The target is a BLUF domain-containing protein from Hymenobacter.

Target sequence: MYHIIYSSQAKKAMTLTTLVVLLMQARALNERQHVTGALVYGAGQFMQVMEGEEAVIKDLYERIVQDPRHHDVRKLAEGPIATRSFAQWAMAFGEVPADKFEVLCRVAEYQTPAQMADHLAVGRAVDERLLAKMKELVHMHAKG

Starting binder sequence: QKYPMSFDSEEIEELREFFRGPKGYRKEARRFLRELKEEDPDITEEELEEALRSFERFFFEFRRLFRKHGFDEEFFQ

Folding the sequences together gives this model.
Amino acid sequence: MYHIIYSSQAKKAMTLTTLVVLLMQARALNERQHVTGALVYGAGQFMQVMEGEEAVIKDLYERIVQDPRHHDVRKLAEGPIATRSFAQWAMAFGEVPADKFEVLCRVAEYQTPAQMADHLAVGRAVDERLLAKMKELVHMHAKG
Amino acid sequence: QKYPMSFDSEEIEELREFFRGPKGYRKEARRFLRELKEEDPDITEEELEEALRSFERFFFEFRRLFRKHGFDEEFFQ
Repeated sequence: MYHIIYSSQAKKAMTLTTLVVLLMQARALNERQHVTGALVYGAGQFMQVMEGEEAVIKDLYERIVQDPRHHDVRKLAEGPIATRSFAQWAMAFGEVPADKFEVLCRVAEYQTPAQMADHLAVGRAVDERLLAKMKELVHMHAKG
Repeated sequence: QKYPMSFDSEEIEELREFFRGPKGYRKEARRFLRELKEEDPDITEEELEEALRSFERFFFEFRRLFRKHGFDEEFFQ
């Protein structure tokens, strides 16, 4: 089992629809490749943890570097792992404030996927976090 | 705490267009499959069908979740 953690700059500000589409695409691909992990968004940046078979993870990373939806891709950490930390998720999702994102980037080199999972508090279904954010914005419909 | 993503009425309408029946996601599903073929020219039709089923499952899971949490029929029309 192998992991890679990387960060990148989002090419455009993420809209709700582009985020949903991104998650659907990544989850479908990850299921096909038996990859698990998490995607974190904050401060116009992405951070992703990917877990799976070593050759698959390395190949996936090379393709991610070429993805036009982001730039300035930086590999923060990689290496063998004994077990998956995100086994239940083809792609868990978290959004964090900018200051927390900067902390995560600085320490990612020294953390395992398990430590990252604990830090992100991703024990809940990712879609509920997205829905909670959407509910905050739907106030515009309720107010008129 | 401030989250960096901000969603306005135009973004909500864009999302509604995406979830409004099968046409919304089909454009993105075709794009996804096209990109898979470009990355793997030897991909089989069976593999593409499996990838499409997975993509569609996540689409309907999102849609079900939104309905469960109070987005009404008008949101998806």

Every structure and effect described here comes from comparing computer predictions, and none has been measured.

## F62→R

The binder's F62, in helix 3, packs against the target's V20, L23 and M24. Suppose F62→R were present. Would we expect a poorer binder than the incumbent, the best design so far?

Yes, a far poorer one, and the starting design stays. The variant has no reliable modelled placement on the target. Arginine probably fails here because it brings a charge into a greasy patch with nothing to offset the cost of shedding water.

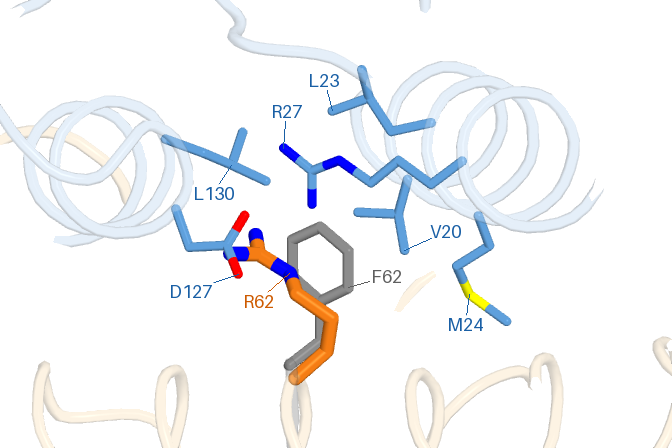
F62→R laid onto the earlier pose near the target's V20, L23 and M24, with the old side chain gray, the new one orange and target residues blue. Here and below, any dashes link polar atoms that lie close in one sampled model; the description keeps to bonds found in a majority of the models.

## H69→Y

Further along helix 3, the binder's H69 rests against the target's K135. How does the H69→Y variant fare against the incumbent?

It is predicted to fare about equally, and is not kept. The binder shifts, and Y69 finds no lasting partner. The contact with K135 seems to contribute little.

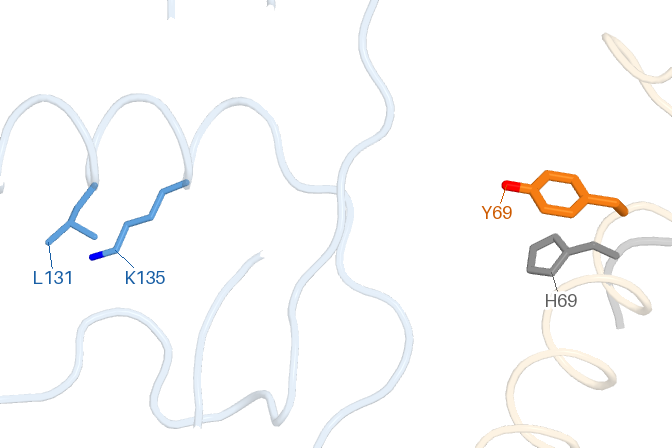
H69→Y beside the target's L131 and K135.

## E47→D

The binder's E47, in helix 3, forms a salt bridge with the target's R32. If we are deciding whether to order E47→D, should we expect better or worse binding?

Worse; predicted binding drops sharply, and the binder's position becomes uncertain. Aspartate keeps the negative charge but is one carbon shorter, so the bridge may depend on reach as well as charge.

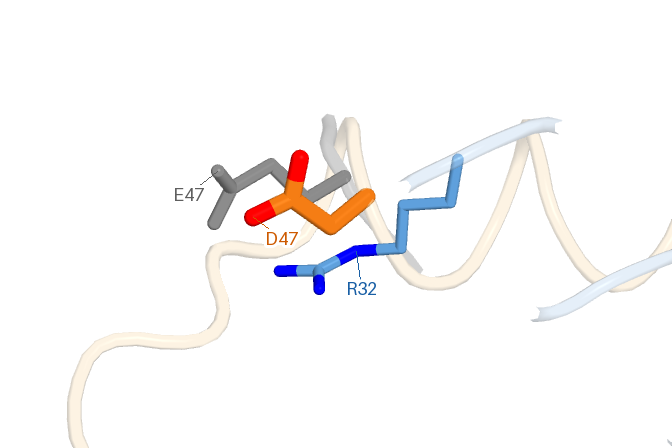
E47→D laid onto the earlier pose, with the target's R32.

## L65→I

The binder's L65, also in helix 3, touches the target's L131. Is the L65→I variant worse at binding than the incumbent?

No, they are computed to be comparable, so leucine stays. The pose moves and I65 has no consistent contact, which suggests that this bit of hydrophobic packing is dispensable.

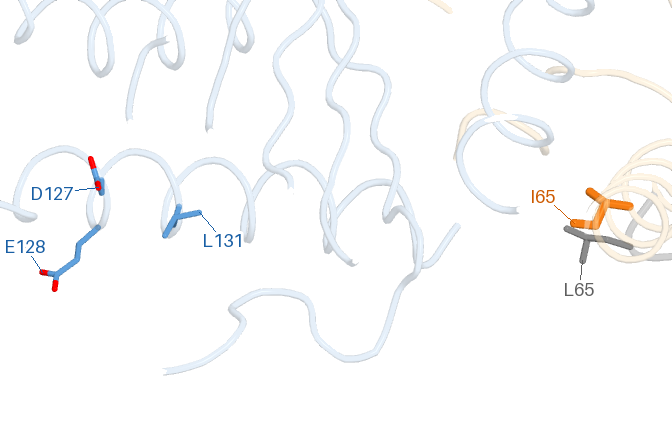
L65→I with the target's D127, E128 and L131.

## S54→K

In helix 3, the binder's S54 packs against the target's A28 and hydrogen-bonds to its E31. Would S54→K compromise the binder's hold?

Yes, the predicted hold weakens. K54 lies against the target's A28 and E31, but the hydrogen bond is gone and no salt bridge replaces it. The binder shifts, bringing its F62 against the target's H141. Lysine may simply be too long for a spot where serine fits closely.

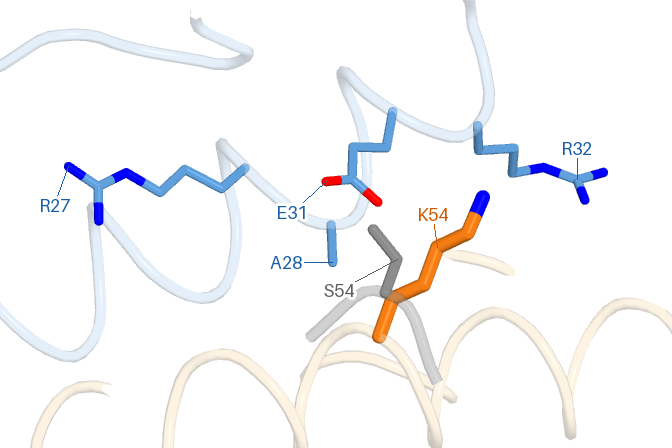
S54→K among the target's R27, A28, E31 and R32.

## F32→M

The binder's F32, in helix 2, lies against the target's Q25 and A28. Is binding diminished in the F32→M variant?

Yes, the prediction has it diminished, with no trustworthy arrangement of the complex. Methionine is hydrophobic too, but its flexible chain probably cannot replace the broad, rigid face of a phenyl ring.

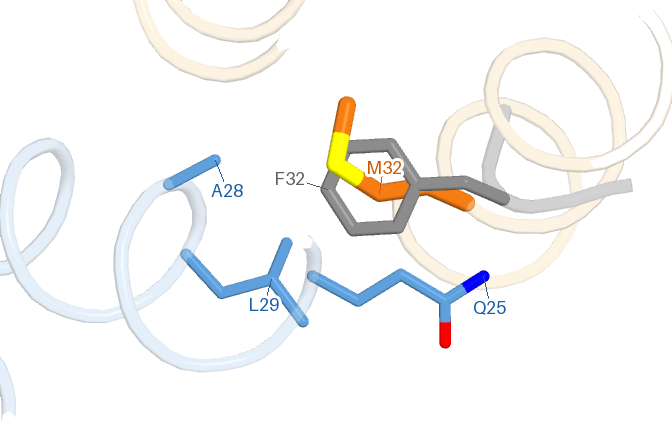
F32→M near the target's Q25, A28 and L29.

## S9→D

The binder's S9, in helix 1, has no regular contact with the target. Suppose S9→D were present. Would the binder become poorer?

No, it is modelled as about as good as before, and the incumbent stands. D9 also stays clear of the target, so its added charge presumably sits harmlessly in water.

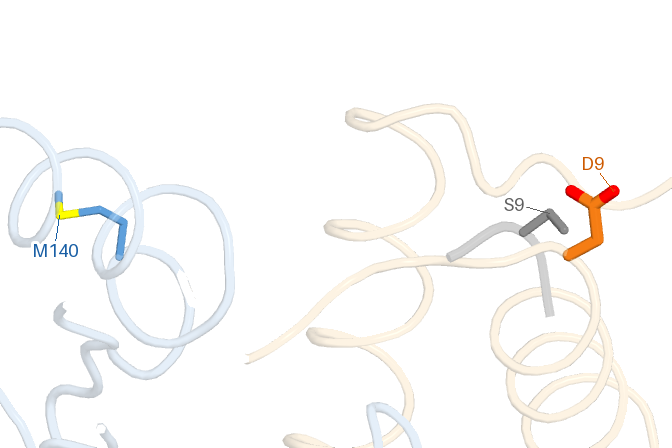
S9→D with the target's M140.

## E47→K

We return to the binder's E47 and its salt bridge with the target's R32. How does E47→K compare with the incumbent?

It fares worse in the prediction, and no dependable pose emerges. Lysine would set a positive charge against another. Taken with the aspartate variant, this suggests that the position needs both glutamate's charge and its length, though the contacts do not explain why reversing the charge costs less than shortening the chain.

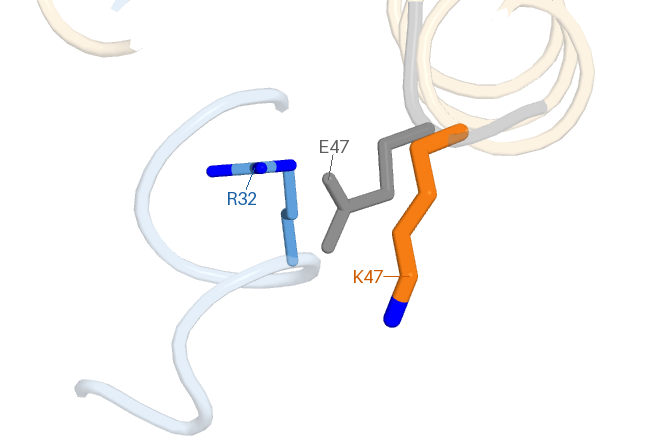
E47→K beside the target's R32.

## E28→D

The binder's E28, in helix 2, packs against the target's V21. Would an order for E28→D be likely to get us a better or a worse binder?

A much worse one, by the prediction, which cannot settle how the variant docks. Glutamate's extra carbon may be what lets it pack on valine while holding its charge away. Aspartate also favors helices less, which could add to the loss.

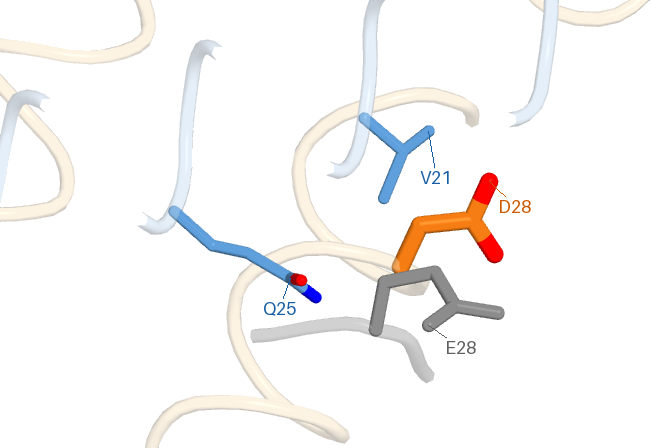
E28→D next to the target's V21 and Q25.

## D40→I

In the loop after helix 2, the binder's D40 makes its own salt bridge with the target's R32. Is D40→I worse at binding than the incumbent?

Yes, it is predicted to be far worse, and the binding mode is left in doubt. Isoleucine cannot pair with arginine, and its branched shape may strain the loop. The target's R32 appears to need both of its acidic partners.

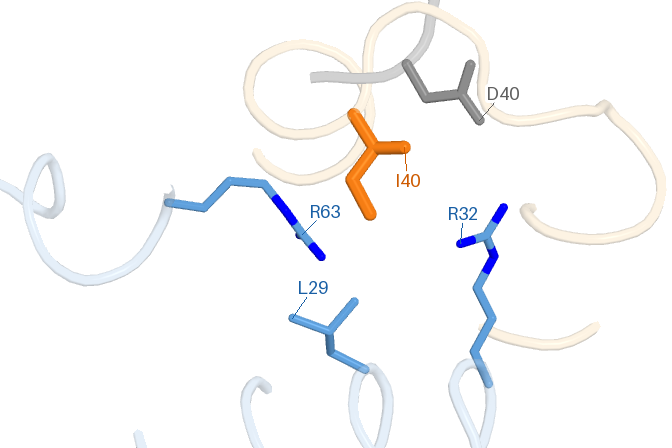
D40→I laid onto the earlier pose, with the target's L29, R32 and R63.

## Y3→M

Near the binder's N-terminus, the loop residue Y3 packs against the target's E95 and V96. Would Y3→M compromise the hold on the target?

Unlikely; the hold is predicted to tighten, and this variant becomes the incumbent. The binder repositions, and M3 makes no persistent contact, so methionine's own packing does not explain the gain. Perhaps removing the ring lets the rest of the binder seat better.

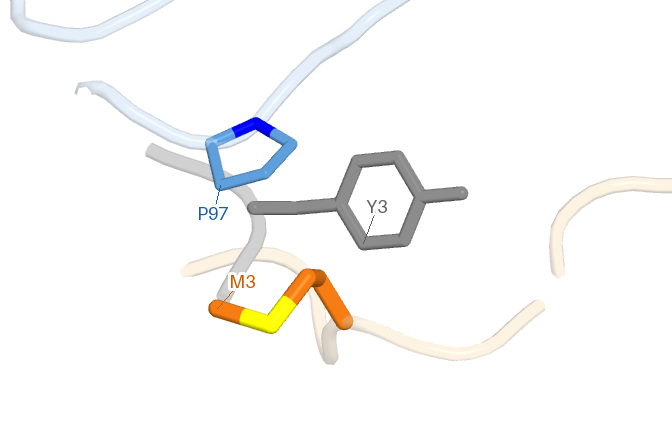
Y3→M with the old binder laid onto the new pose, and the target's P97.

## S6→N

In the same loop, the binder's S6 has no stable partner on the target. With M3 now in place, is binding diminished by S6→N?

Yes, computed binding is diminished, so serine stays. N6 has no stable partner either, but the pose changes and the binder's L15 loses its backbone hydrogen bond to the target's T17. The effect is probably indirect, perhaps through the way the loop leads into helix 1.

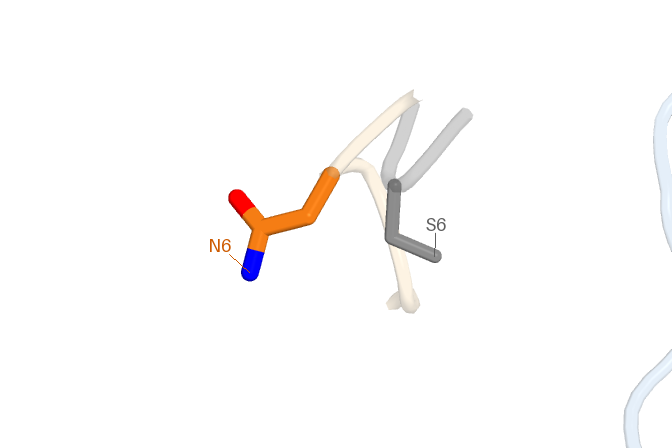
S6→N with the old binder laid onto the new pose, and no target residue close enough to draw.

## E39→Q

In the incumbent, the binder's E39, in helix 2, packs against the target's R63 and forms a salt bridge with it. Suppose E39→Q were present. Would we have a poorer binder?

No, the prediction is for a far better one, and the new incumbent carries both M3 and Q39. Glutamine keeps the packing on R63 without the salt bridge, and the binder's F7 gains contact with the target's L19. A neutral amide may be easier to bury beside the binder's acidic D40, though the contacts alone do not account for so large a gain.

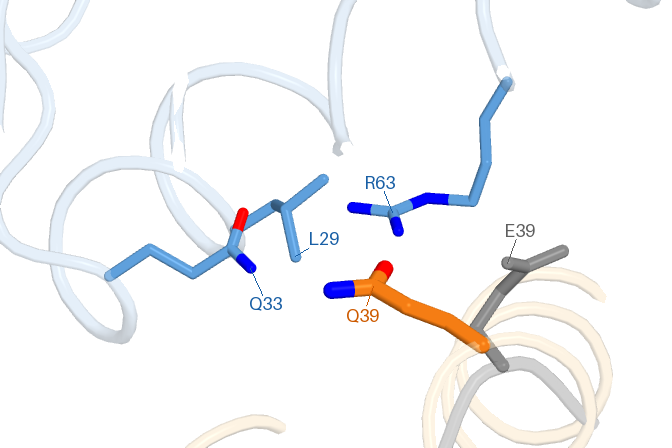
E39→Q among the target's L29, Q33 and R63.

## E35→A

The binder's E35, in helix 2, only grazes the target's Q25. How does E35→A fare against the incumbent?

It is predicted to fare far worse. A35 has no sustained contact, and as the binder shifts, its F7, F71 and F75 come away from the target's L19, L16 and V20, respectively. The glutamate may help set the binder's orientation, which would make it more important than its faint contact implies.

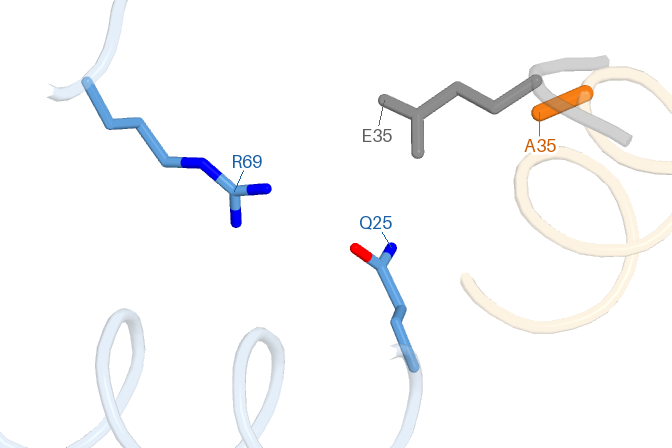
E35→A with the target's Q25 and R69.

## F32→H

Consider again the binder's F32, packed against the target's Q25 and A28. Before ordering F32→H, should we expect binding to rise or fall?

It falls steeply in the prediction, which yields no convincing complex. Histidine offers a ring, but a smaller and more polar one. Since methionine also loses ground, the site seems to want a side chain that is large, flat and nonpolar all at once.

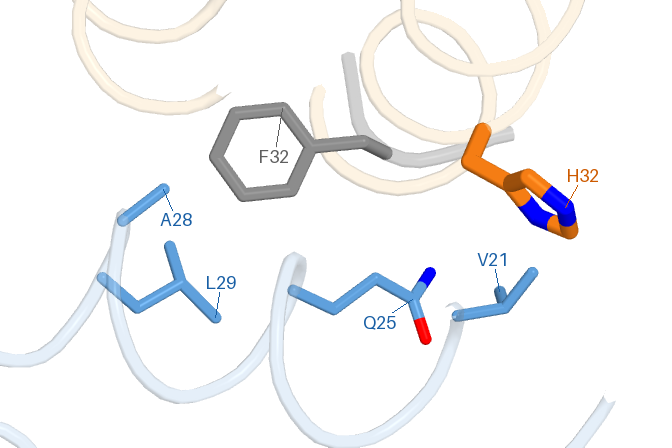
F32→H near the target's V21, Q25, A28 and L29.

## F55→D

The binder's F55, in helix 3, covers the target's M24, Q25 and A28. Is the F55→D variant worse at binding than the incumbent?

Yes, it is computed to be much worse, with no clear way to sit on the target. Aspartate likely leaves a hollow where the ring was and puts an unpaired charge against a largely nonpolar surface.

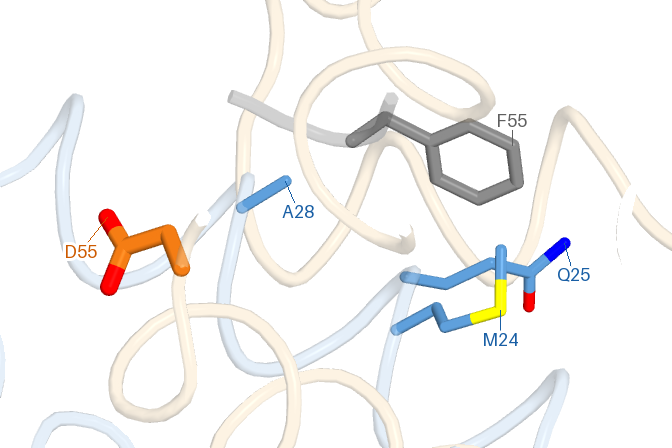
F55→D laid onto the earlier pose, with the target's M24, Q25 and A28.

## F75→I

In the binder's C-terminal loop, F75 packs against the target's V20. Would F75→I compromise the hold?

Yes, the modelled hold weakens greatly. I75 keeps no regular contact with the target, and the binder's F7 parts from the target's L19. Isoleucine is greasy but shorter, and probably lacks the reach to anchor the tail.

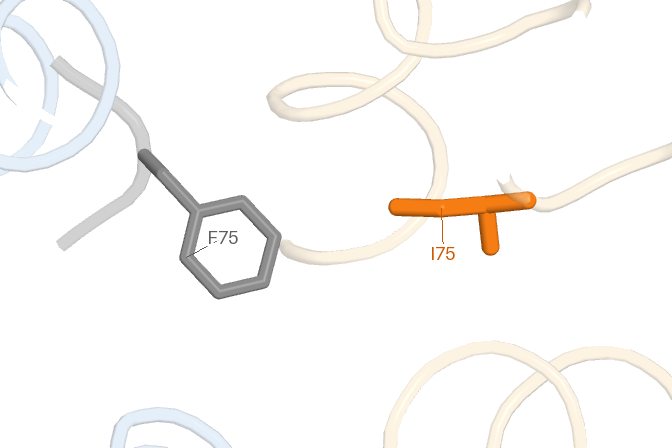
F75→I with the old binder laid onto the new pose, and no target residue close enough to draw.

## F58→Y

The binder's F58, in helix 3, packs against the target's M24, R27, A28 and E31. Is binding diminished in the F58→Y variant?

No; it is predicted to be enhanced, and this variant becomes the incumbent. Y58 retains the same packing and adds a hydrogen bond to the target's E31. Tyrosine likely suits this boundary between nonpolar and charged surface because it supplies a hydroxyl without giving up the ring.

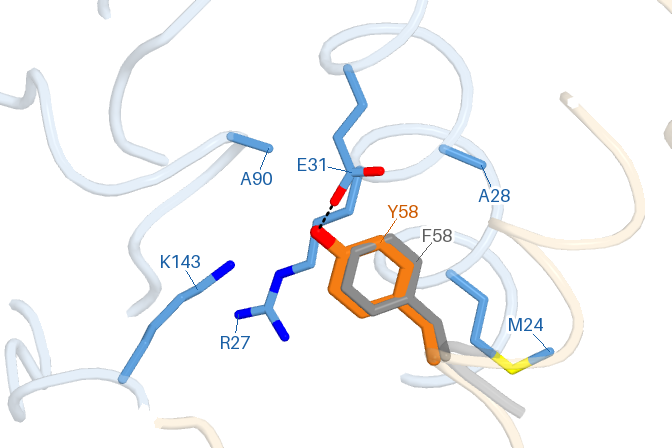
F58→Y among the target's M24, R27, A28, E31, A90 and K143.

## What does this target want?

The best design carries Y3→M, E39→Q and F58→Y. Its interface is modelled with confidence, and it is predicted to bind far better than the starting design.

Final binder sequence: QKMPMSFDSEEIEELREFFRGPKGYRKEARRFLRELKEQDPDITEEELEEALRSFERYFFEFRRLFRKHGFDEEFFQ

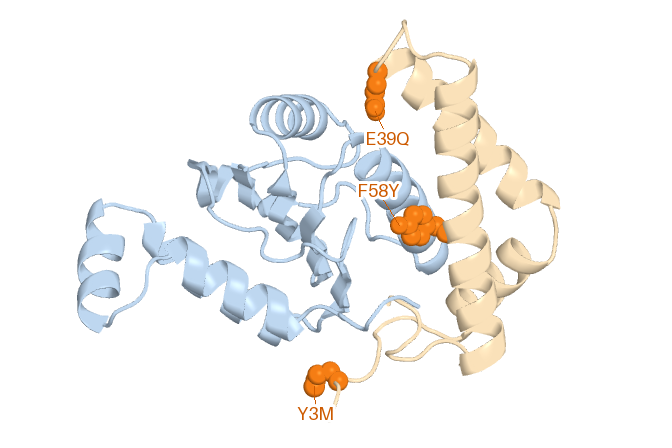
The final complex, with the target pale blue, the binder pale orange and the side chains that differ from the start as orange spheres.

Above all, the predictions favor aromatic cover for the target's helical surface from V20 to A28. That means phenylalanine at binder positions 32, 55, 62 and 75, and tyrosine at 58, where a hydroxyl can reach the target's E31.

Around those rings, they favor precisely sized polar side chains. The binder's D40 and E47 pair with the target's R32, its small S54 hydrogen-bonds to the target's E31, and its neutral Q39 does so to the target's R63 in the final model. The binder's E28, E35 and S6 are worth keeping, and methionine is preferred to tyrosine at position 3. Binder positions 9, 65 and 69 tolerate the mutations tried.

The predictions argue against putting charges on the nonpolar patch, trading phenyl rings for smaller or more flexible groups, shortening the binder's E28 or E47, and taking an acidic partner away from the target's R32.